Designing a small binder for RidA

The target is RidA, a bacterial enamine deaminase. Its sequence: MKECVRTHPWHETRAFSSAVKVTGGTLVFLAGMTPVDEQRRLVGPGNFDQQVEQVWENMRLVVEKAGGTLADVVTMTVFLTDLGHGNRFIELRRQTFGRDFPASALIGINQLAMPGMLIEIQAIAAIP

Our binder is an 81-residue miniprotein. Its starting sequence: MSELERLAERLLDAVDRFRRDPTPENARAALELVARIRRLRDSPEGPPYQRYRHAIDNLTGYLRRAAREDPEIRELYEAAQ

A model of the two together, with the target as the first chain:
């Protein structure tokens, strides 16, 4: 059972829940997902939206192989190399999750593993 | 607001309803909206396309999960493949 905990109303305006309470089910600890394709090539160099979409697709693949769906993600840590993309990421996450958002941290860093990589997400899913 | 955008919002609601209450009736309602969206010709670019695509992907996962325990939902899931 997944339950979104709400404390501060502004958290949902940023497409995250204050906490997510989970009772029962299976925990899936995802590796950090990056915007690389099957051949480990960076998708969308210089294109933040394309990189985010590829990260969602990679996360979806992993969670589906584990028996869930992307909506089963209950928390994520989002690493951006440019916090100027922060508001755009929030909008894209709202579109992807729609309702019942994961818990979240959004963090700016200097670099990720590949030149031109703008985003990486590490997450945990809870499959009912 | 485009017809596709309105249908996408309705699909989000229907998918959420099926997630909360996985009945064959709710599965059919969501799948009917998917069929309506697929009959519309539209660009695969931009926010409305992204919104409905993710909703369809989520619905597919919810259907697969429910199909394990409900033969009627399994028929709907298999027919939608």
């Amino acid at each position: 059972m997944k339950e979104c905990v709400r404390t501060h109303p502004w958290h949902e305006t940023r497409a995250f829940s204050s906490a997510v309470k989970v009772t029962g089910g299976t925990l899936v600890f995802l590796a950090g997902m990056t915007p690389v394709d099957e051949q480990r090539r960076l998708v969308g160099p210089g294109n933040f939206d394309q990189q985010v979409e590829q990260v969602w697709e990679n996360m979806r693949l992993v969670v589906e192989k584990a028996g869930g769906t992307l909506a089963d993600v209950v928390t994520m840590t989002v690493f951006l190399t440019d916090l100027g993309h922060g508001n755009r990421f929030i909008e894209l996450r709202r579109q992807t999750f729609g309702r019942d958002f994961p818990a979240s941290a959004l963090i700016g860093i200097n670099q990720l593993a590949m030149p031109g990589m703008l985003i990486e997400i590490q997450a945990i899913a809870a499959i009912p | 607001m485009s017809e596709l955008e309105r249908l996408a919002e309705r699909l989000l609601d229907a998918v959420d309803r099926f997630r909360r209450d996985p009945t064959p009736e709710n599965a059919r309602a969501a799948l009917e909206l998917v069929a309506r969206i697929r009959r519309l010709r539209d660009s695969p670019e931009g926010p409305p396309y992204q919104r409905y695509r993710h909703a369809i992907d989520n619905l597919t996962g919810y259907l697969r999960r429910a199909a394990r325990e409900d033969p009627e939902i399994r028929e709907l899931y298999e027919a939608a493949q």

The site on RidA includes a helical surface running through Glu53, Trp56, Glu57 and Arg60, the stretch from Thr69 to Asp72, and a helix ending in a loop, from Arg94 to Asp100. Nothing here is tested at the bench: a model predicts every structure and every effect on binding.

Substitutions are always in the binder. Each variant is compared with the parent, the best design so far, and is dropped unless it improves on it. The starting design has no reliable pose, so its contacts are unknown.

Tighter or looser binding with alanine in place of Asn58, in the third helix?

Result: Looser, by prediction. Neither design docks convincingly, so contacts offer no explanation.

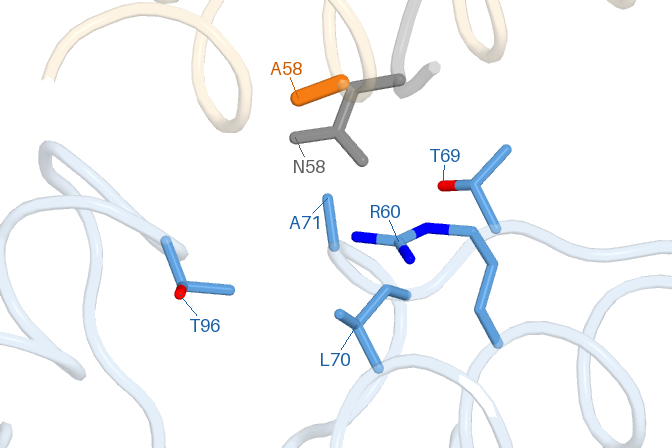
Alanine in place of Asn58 near target Arg60, Thr69, Ala71 and Thr96, with the old side chain gray, the new one orange and target residues blue. In every panel, a dashed line is a polar contact in that particular model; the description keeps to bonds found in a majority of the models.

Suppose we put glutamine in place of Asp13, in the first helix. What happens to binding?

Result: Predicted binding decreases. A negative charge is gone, but with the pose still uncertain we cannot say that is why.

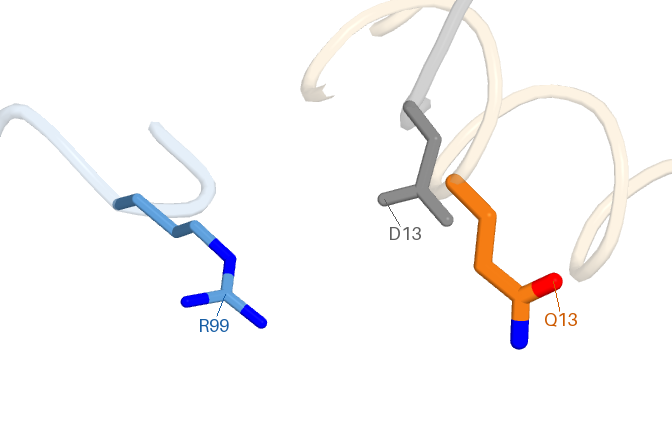
Glutamine in place of Asp13, with target Arg99.

Is binding affected by glycine in place of Asp13, phenylalanine in place of the loop residue Pro47 and asparagine in place of Asp57?

Result: It seems so: modelled binding weakens. Again there is no dependable pose to interpret.

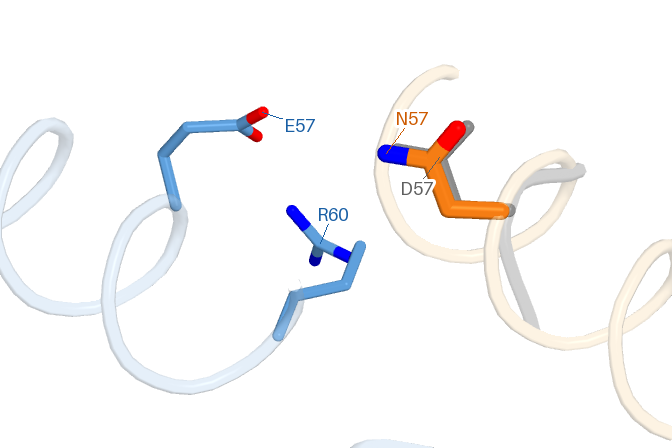
Asparagine in place of Asp57, with target Glu57 and Arg60.

With phenylalanine in place of Leu12, in the first helix, would binding suffer?

Result: No, it is predicted to improve greatly, and this variant becomes the parent. A clear pose appears, with Phe12 against the target's Gln95, Gly98 and Arg99. A broad, flat ring probably suits the exposed backbone at glycine and the long side chains beside it.

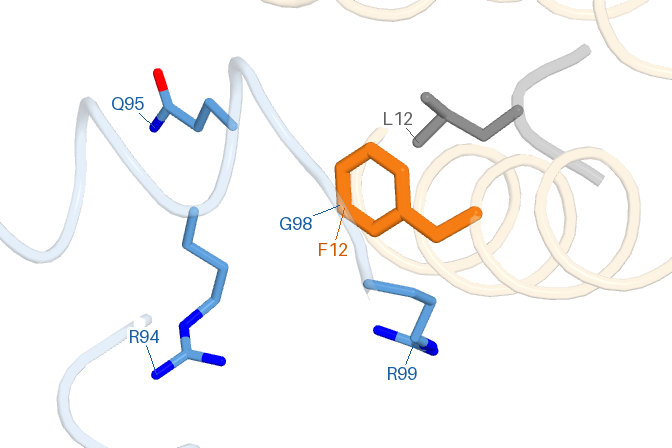
Phenylalanine in place of Leu12, with target Arg94, Gln95, Gly98 and Arg99.

The binder's Tyr62, in the third helix, rests on target Ala71. Would lysine in its place hurt binding?

Result: Yes, it is predicted to hurt badly, and the pose dissolves. A flexible, charged chain likely covers this small nonpolar spot less well than a ring.

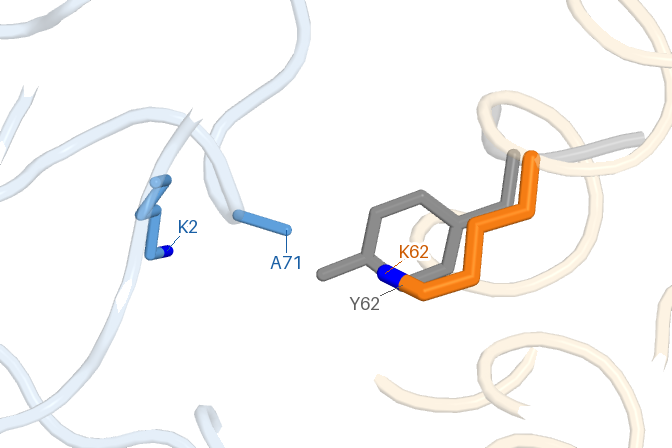
Lysine in place of Tyr62, with target Lys2 and Ala71.

Besides those contacts of Phe12 and Tyr62, the binder's Arg53 forms salt bridges with target Glu53 and Glu57. Tighter or looser with leucine in place of both Phe12 and Arg53, and aspartate in place of Tyr62?

Result: Far looser, the model says, with no settled pose. Two rings and a charge disappear together, so their shares cannot be separated.

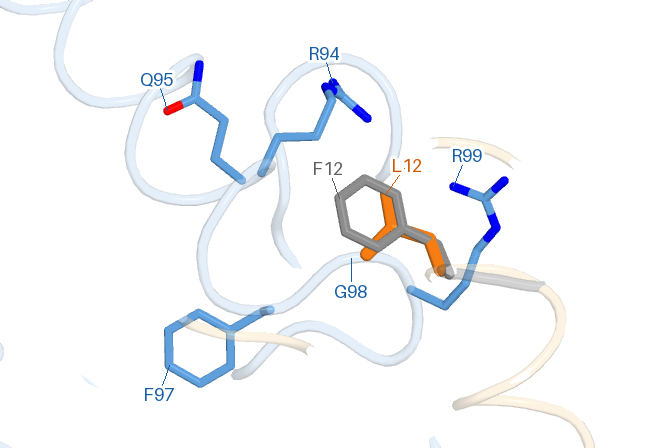
Leucine in place of Phe12, overlaid on the parent's pose, with target Gln95, Gly98 and Arg99.

In the third helix, Tyr52 lies against target Gln95, Asn58 hydrogen-bonds to the backbone of target Ala71 and Thr96, and Arg65 pairs with target Asp72 and touches Pro128. What happens with serine in place of Tyr52, valine in place of Asn58 and methionine in place of Arg65?

Result: Predicted binding decreases, and the binder sits differently. Ser52 has no lasting contact, while Val58 and Met65 only graze target Ala71 and Pro128 respectively. Losing the polar links may matter, as may the lost ring.

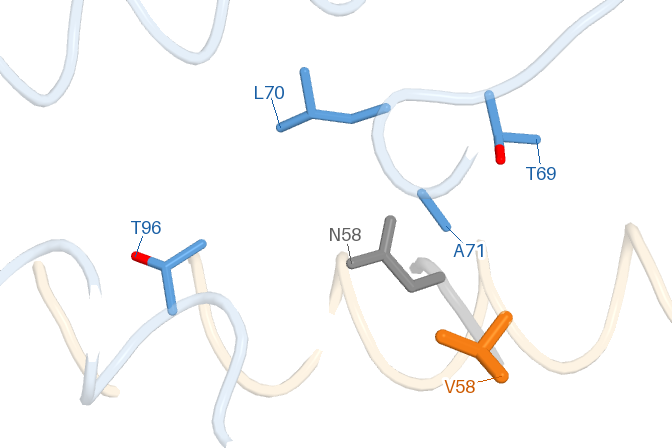
Valine in place of Asn58, with target Thr69, Leu70, Ala71 and Thr96.

The binder's Asp16 touches target Arg99 but lies near the like-charged Asp100, and its Asp57 forms a salt bridge with target Arg60. Do asparagine in place of Asp16 and glutamine in place of Asp57 affect binding?

Result: They seem to: modelled binding weakens sharply, and no firm pose remains. Neutralizing Asp16 should ease repulsion, so the lost bridge is the likelier cause, though neither change is tried alone.

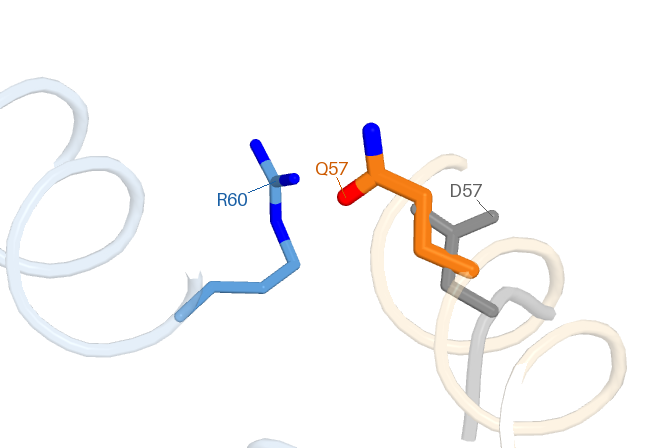
Glutamine in place of Asp57, with target Arg60.

The binder's Arg20 pairs with target Asp100, close to the like-charged Arg6. Its His54 hydrogen-bonds to target Glu53 and nestles against Trp56, Glu57, Leu70 and Thr96. With tyrosine in place of both, would binding suffer?

Result: Yes, heavily, by prediction. Tyr20 trades the salt bridge for a hydrogen bond to target Asp100, and Tyr54 occupies much the same patch as histidine. The binder's Asn58 loses its bond to target Thr96, and its Arg19 approaches the positive target Lys2. These shifts may contribute, but neither tyrosine can be singled out.

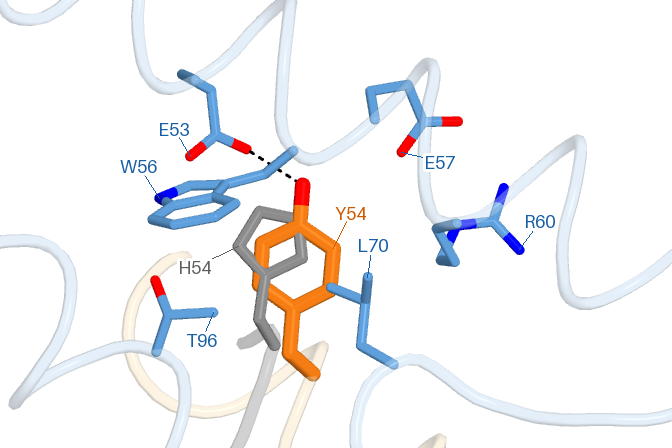
Tyrosine in place of His54, with target Glu53, Trp56, Arg60, Leu70 and Thr96.

The binder's Glu9 bridges to target Arg99, which Phe12 also touches, while Arg53 holds the target's glutamates. Would glutamine in place of Glu9, methionine in place of Phe12 and lysine in place of Arg53 hurt?

Result: Yes, the predicted loss is large, and the pose is gone. These chemically mild swaps still remove a charge and a ring, either of which could matter.

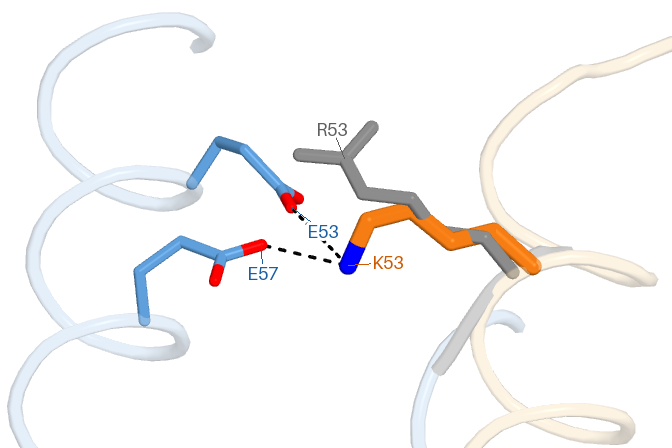
Lysine in place of Arg53, with target Glu53 and Glu57.

The binder's Ala55 only brushes target Gln95 and Thr96, next to the patch His54 fills. Tighter or looser with glutamine in place of Phe12, phenylalanine in place of His54 and arginine in place of Ala55?

Result: Looser, as computed. Gln12 keeps only target Arg99, and Phe54 lies on target Trp56, Glu57, Arg60 and Thr96. Arg55 reaches target Thr96 and Gly98 but brings positive charge near Arg99. That repulsion and the reduced packing at position 12 are plausible costs.

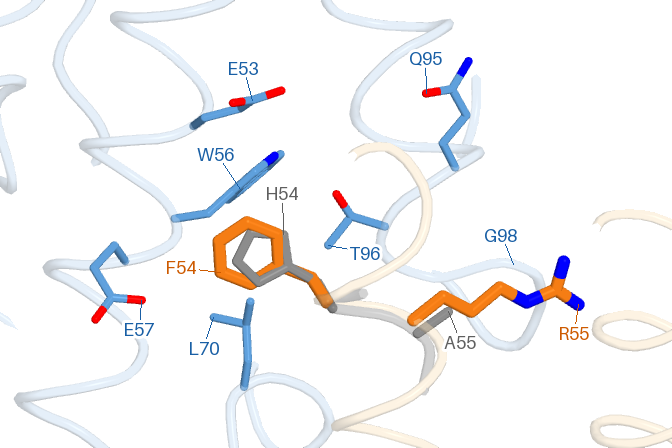
Phenylalanine in place of His54 and arginine in place of Ala55, with target Trp56, Glu57, Thr96 and Gly98.

The binder's Arg51 touches target Gln95, His54 sits by target Trp56, and Glu69 has no steady partner. What happens with lysine in place of Arg51, phenylalanine in place of His54 and arginine in place of Glu69?

Result: Predicted binding increases, and all three pass into the new parent. Lys51 keeps target Gln95, and Arg69 remains free. Phe54 gives up histidine's hydrogen bond but retains its packing and adds target Arg60, while the binder's Gln50 bonds to target Glu53. A nonpolar ring may suit the target's Trp56 and Leu70, though it is never tested alone.

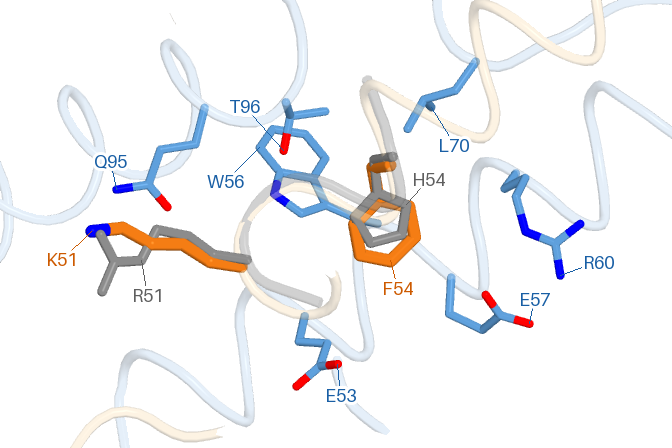
Phenylalanine in place of His54 and lysine in place of Arg51, with target Glu53, Trp56, Arg60, Leu70 and Gln95.

The binder's Phe12 and Phe54 now cover target Gly98 and Trp56 respectively. Do threonine in place of Phe12 and histidine in place of Phe54 affect binding?

Result: They appear to: predicted binding falls steeply, with no trustworthy pose. An earlier parent docks with His54, so suspicion falls mainly on the small, branched threonine.

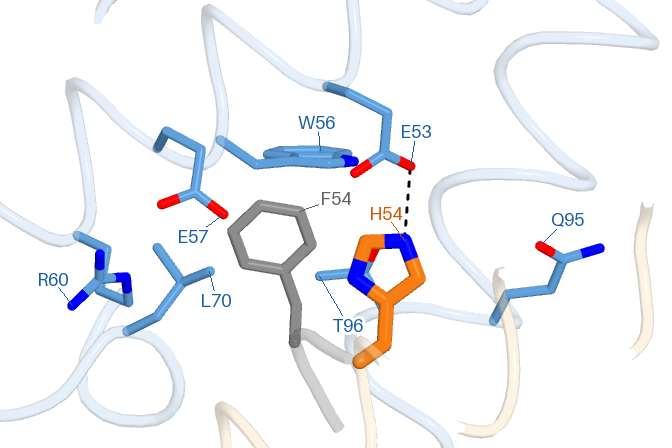
Histidine in place of Phe54, with target Glu53, Trp56, Glu57, Arg60 and Leu70.

The binder's Glu9 pairs with target Arg99, Arg53 pairs with target Glu53 and Glu57, and Gly61 just reaches target Thr69. Would binding suffer with phenylalanine in place of Glu9, tyrosine in place of Arg53 and histidine in place of Gly61?

Result: Yes, severely in the model, which no longer places the binder reliably. Rings cannot replace salt bridges, and histidine may crowd the space glycine leaves.

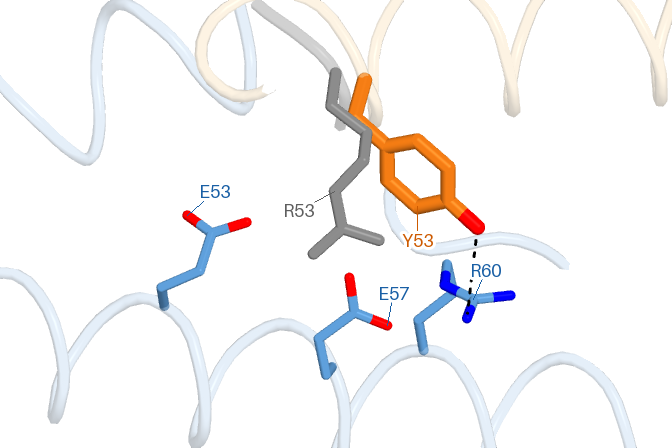
Tyrosine in place of Arg53, with target Glu53, Glu57 and Arg60.

The binder's Asp16 still touches target Arg99 beside the negative Asp100, and its loop residue Arg41 has no regular contact. Would serine in place of Asp16 and proline in place of Arg41 hurt?

Result: No, they are predicted to help, and both join the parent. Ser16 keeps target Arg99 and hydrogen-bonds to Asp100, plausibly turning repulsion into attraction. Pro41 stays off the target but could stiffen its loop. The binder's Arg19 gains a bond to the backbone of target Lys2, while its Arg20 and Gln50 lose their links to target Asp100 and Glu53.

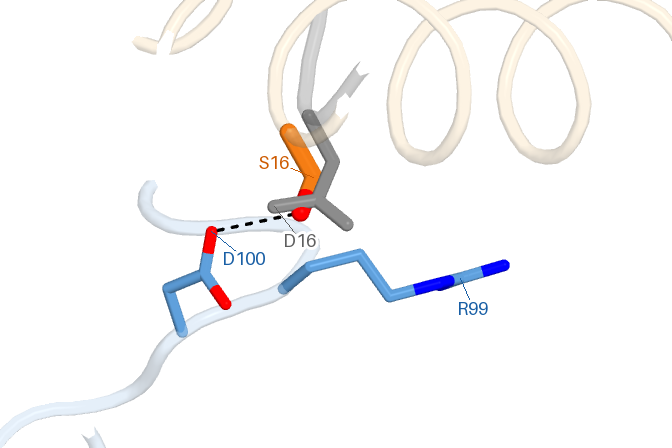
Serine in place of Asp16, with target Arg99 and Asp100.

The binder's Gln50 now lacks a steady partner, Asn58 bonds to target Thr69 and the backbone of Ala71 and Thr96, and Tyr62 covers target Thr69 and Ala71. Tighter or looser with lysine in place of Gln50, alanine in place of Asn58 and glutamate in place of Tyr62?

Result: Looser, by prediction. Lys50 finds no partner, Ala58 and Glu62 merely skim target Thr69 and Ala71, and the binder's Asp57 loses target Arg60. The third helix seems to lose some of its grip.

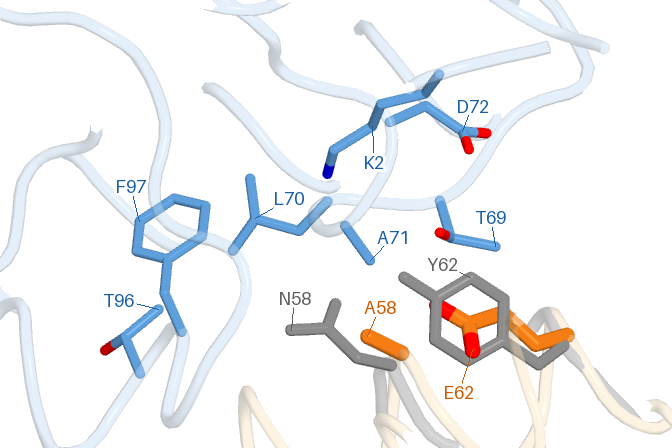
Alanine in place of Asn58 and glutamate in place of Tyr62, with target Thr69, Leu70, Ala71 and Thr96.

What happens if alanine alone goes in place of Asn58, with its bonds to target Thr69, Ala71 and Thr96?

Result: Predicted binding decreases. Ala58 scarcely reaches target Ala71, the binder's Asp57 again loses target Arg60, and its Phe54 slips off target Glu53. The asparagine's hydrogen bonds probably position its neighbors too.

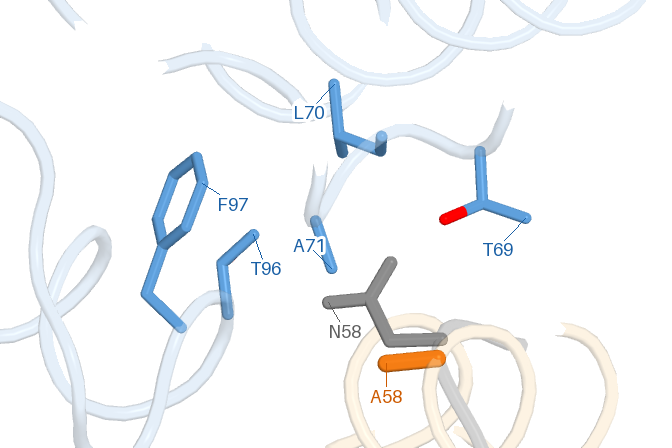
Alanine in place of Asn58, with target Thr69, Leu70, Ala71 and Thr96.

The best design overall carries Phe12, Ser16, Pro41, Lys51, Phe54 and Arg69. It has a confident pose and is predicted to bind far better than the start. Its sequence: MSELERLAERLFDAVSRFRRDPTPENARAALELVARIRRLPDSPEGPPYQKYRFAIDNLTGYLRRAARRDPEIRELYEAAQ

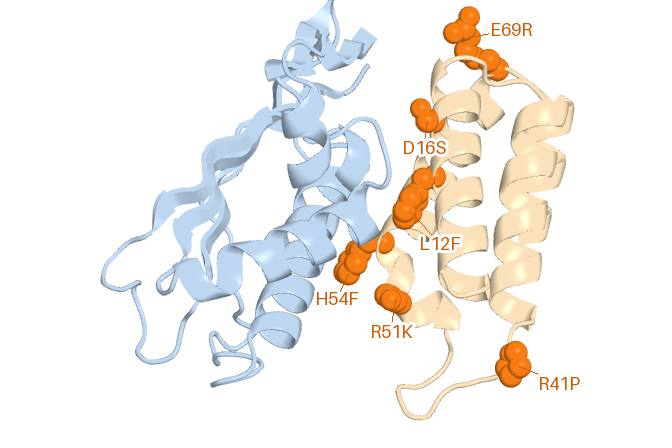
The final complex, with the target pale blue, the binder pale orange and side chains that differ from the start as orange spheres.

So what does RidA want? The predictions most clearly favor three binder residues, each tested alone: phenylalanine at 12 against target Gln95, Gly98 and Arg99, asparagine at 58 to bond with target Thr69 and nearby backbone, and tyrosine at 62 over target Ala71. From combined substitutions, they also favor phenylalanine at 54 by target Trp56 and Leu70, and serine at 16 beside target Asp100.

Around these, the modelled interface matches charges: binder Glu9 and Asp13 with target Arg99, binder Arg19 with target Asp100, binder Arg53 with target Glu57, binder Asp57 with target Arg60, and binder Arg65 with target Asp72. The predictions argue against giving up the rings at 12 and 62 or the amide at 58 and, more tentatively, against removing salt bridges or placing like charges near target Arg99 and Asp100.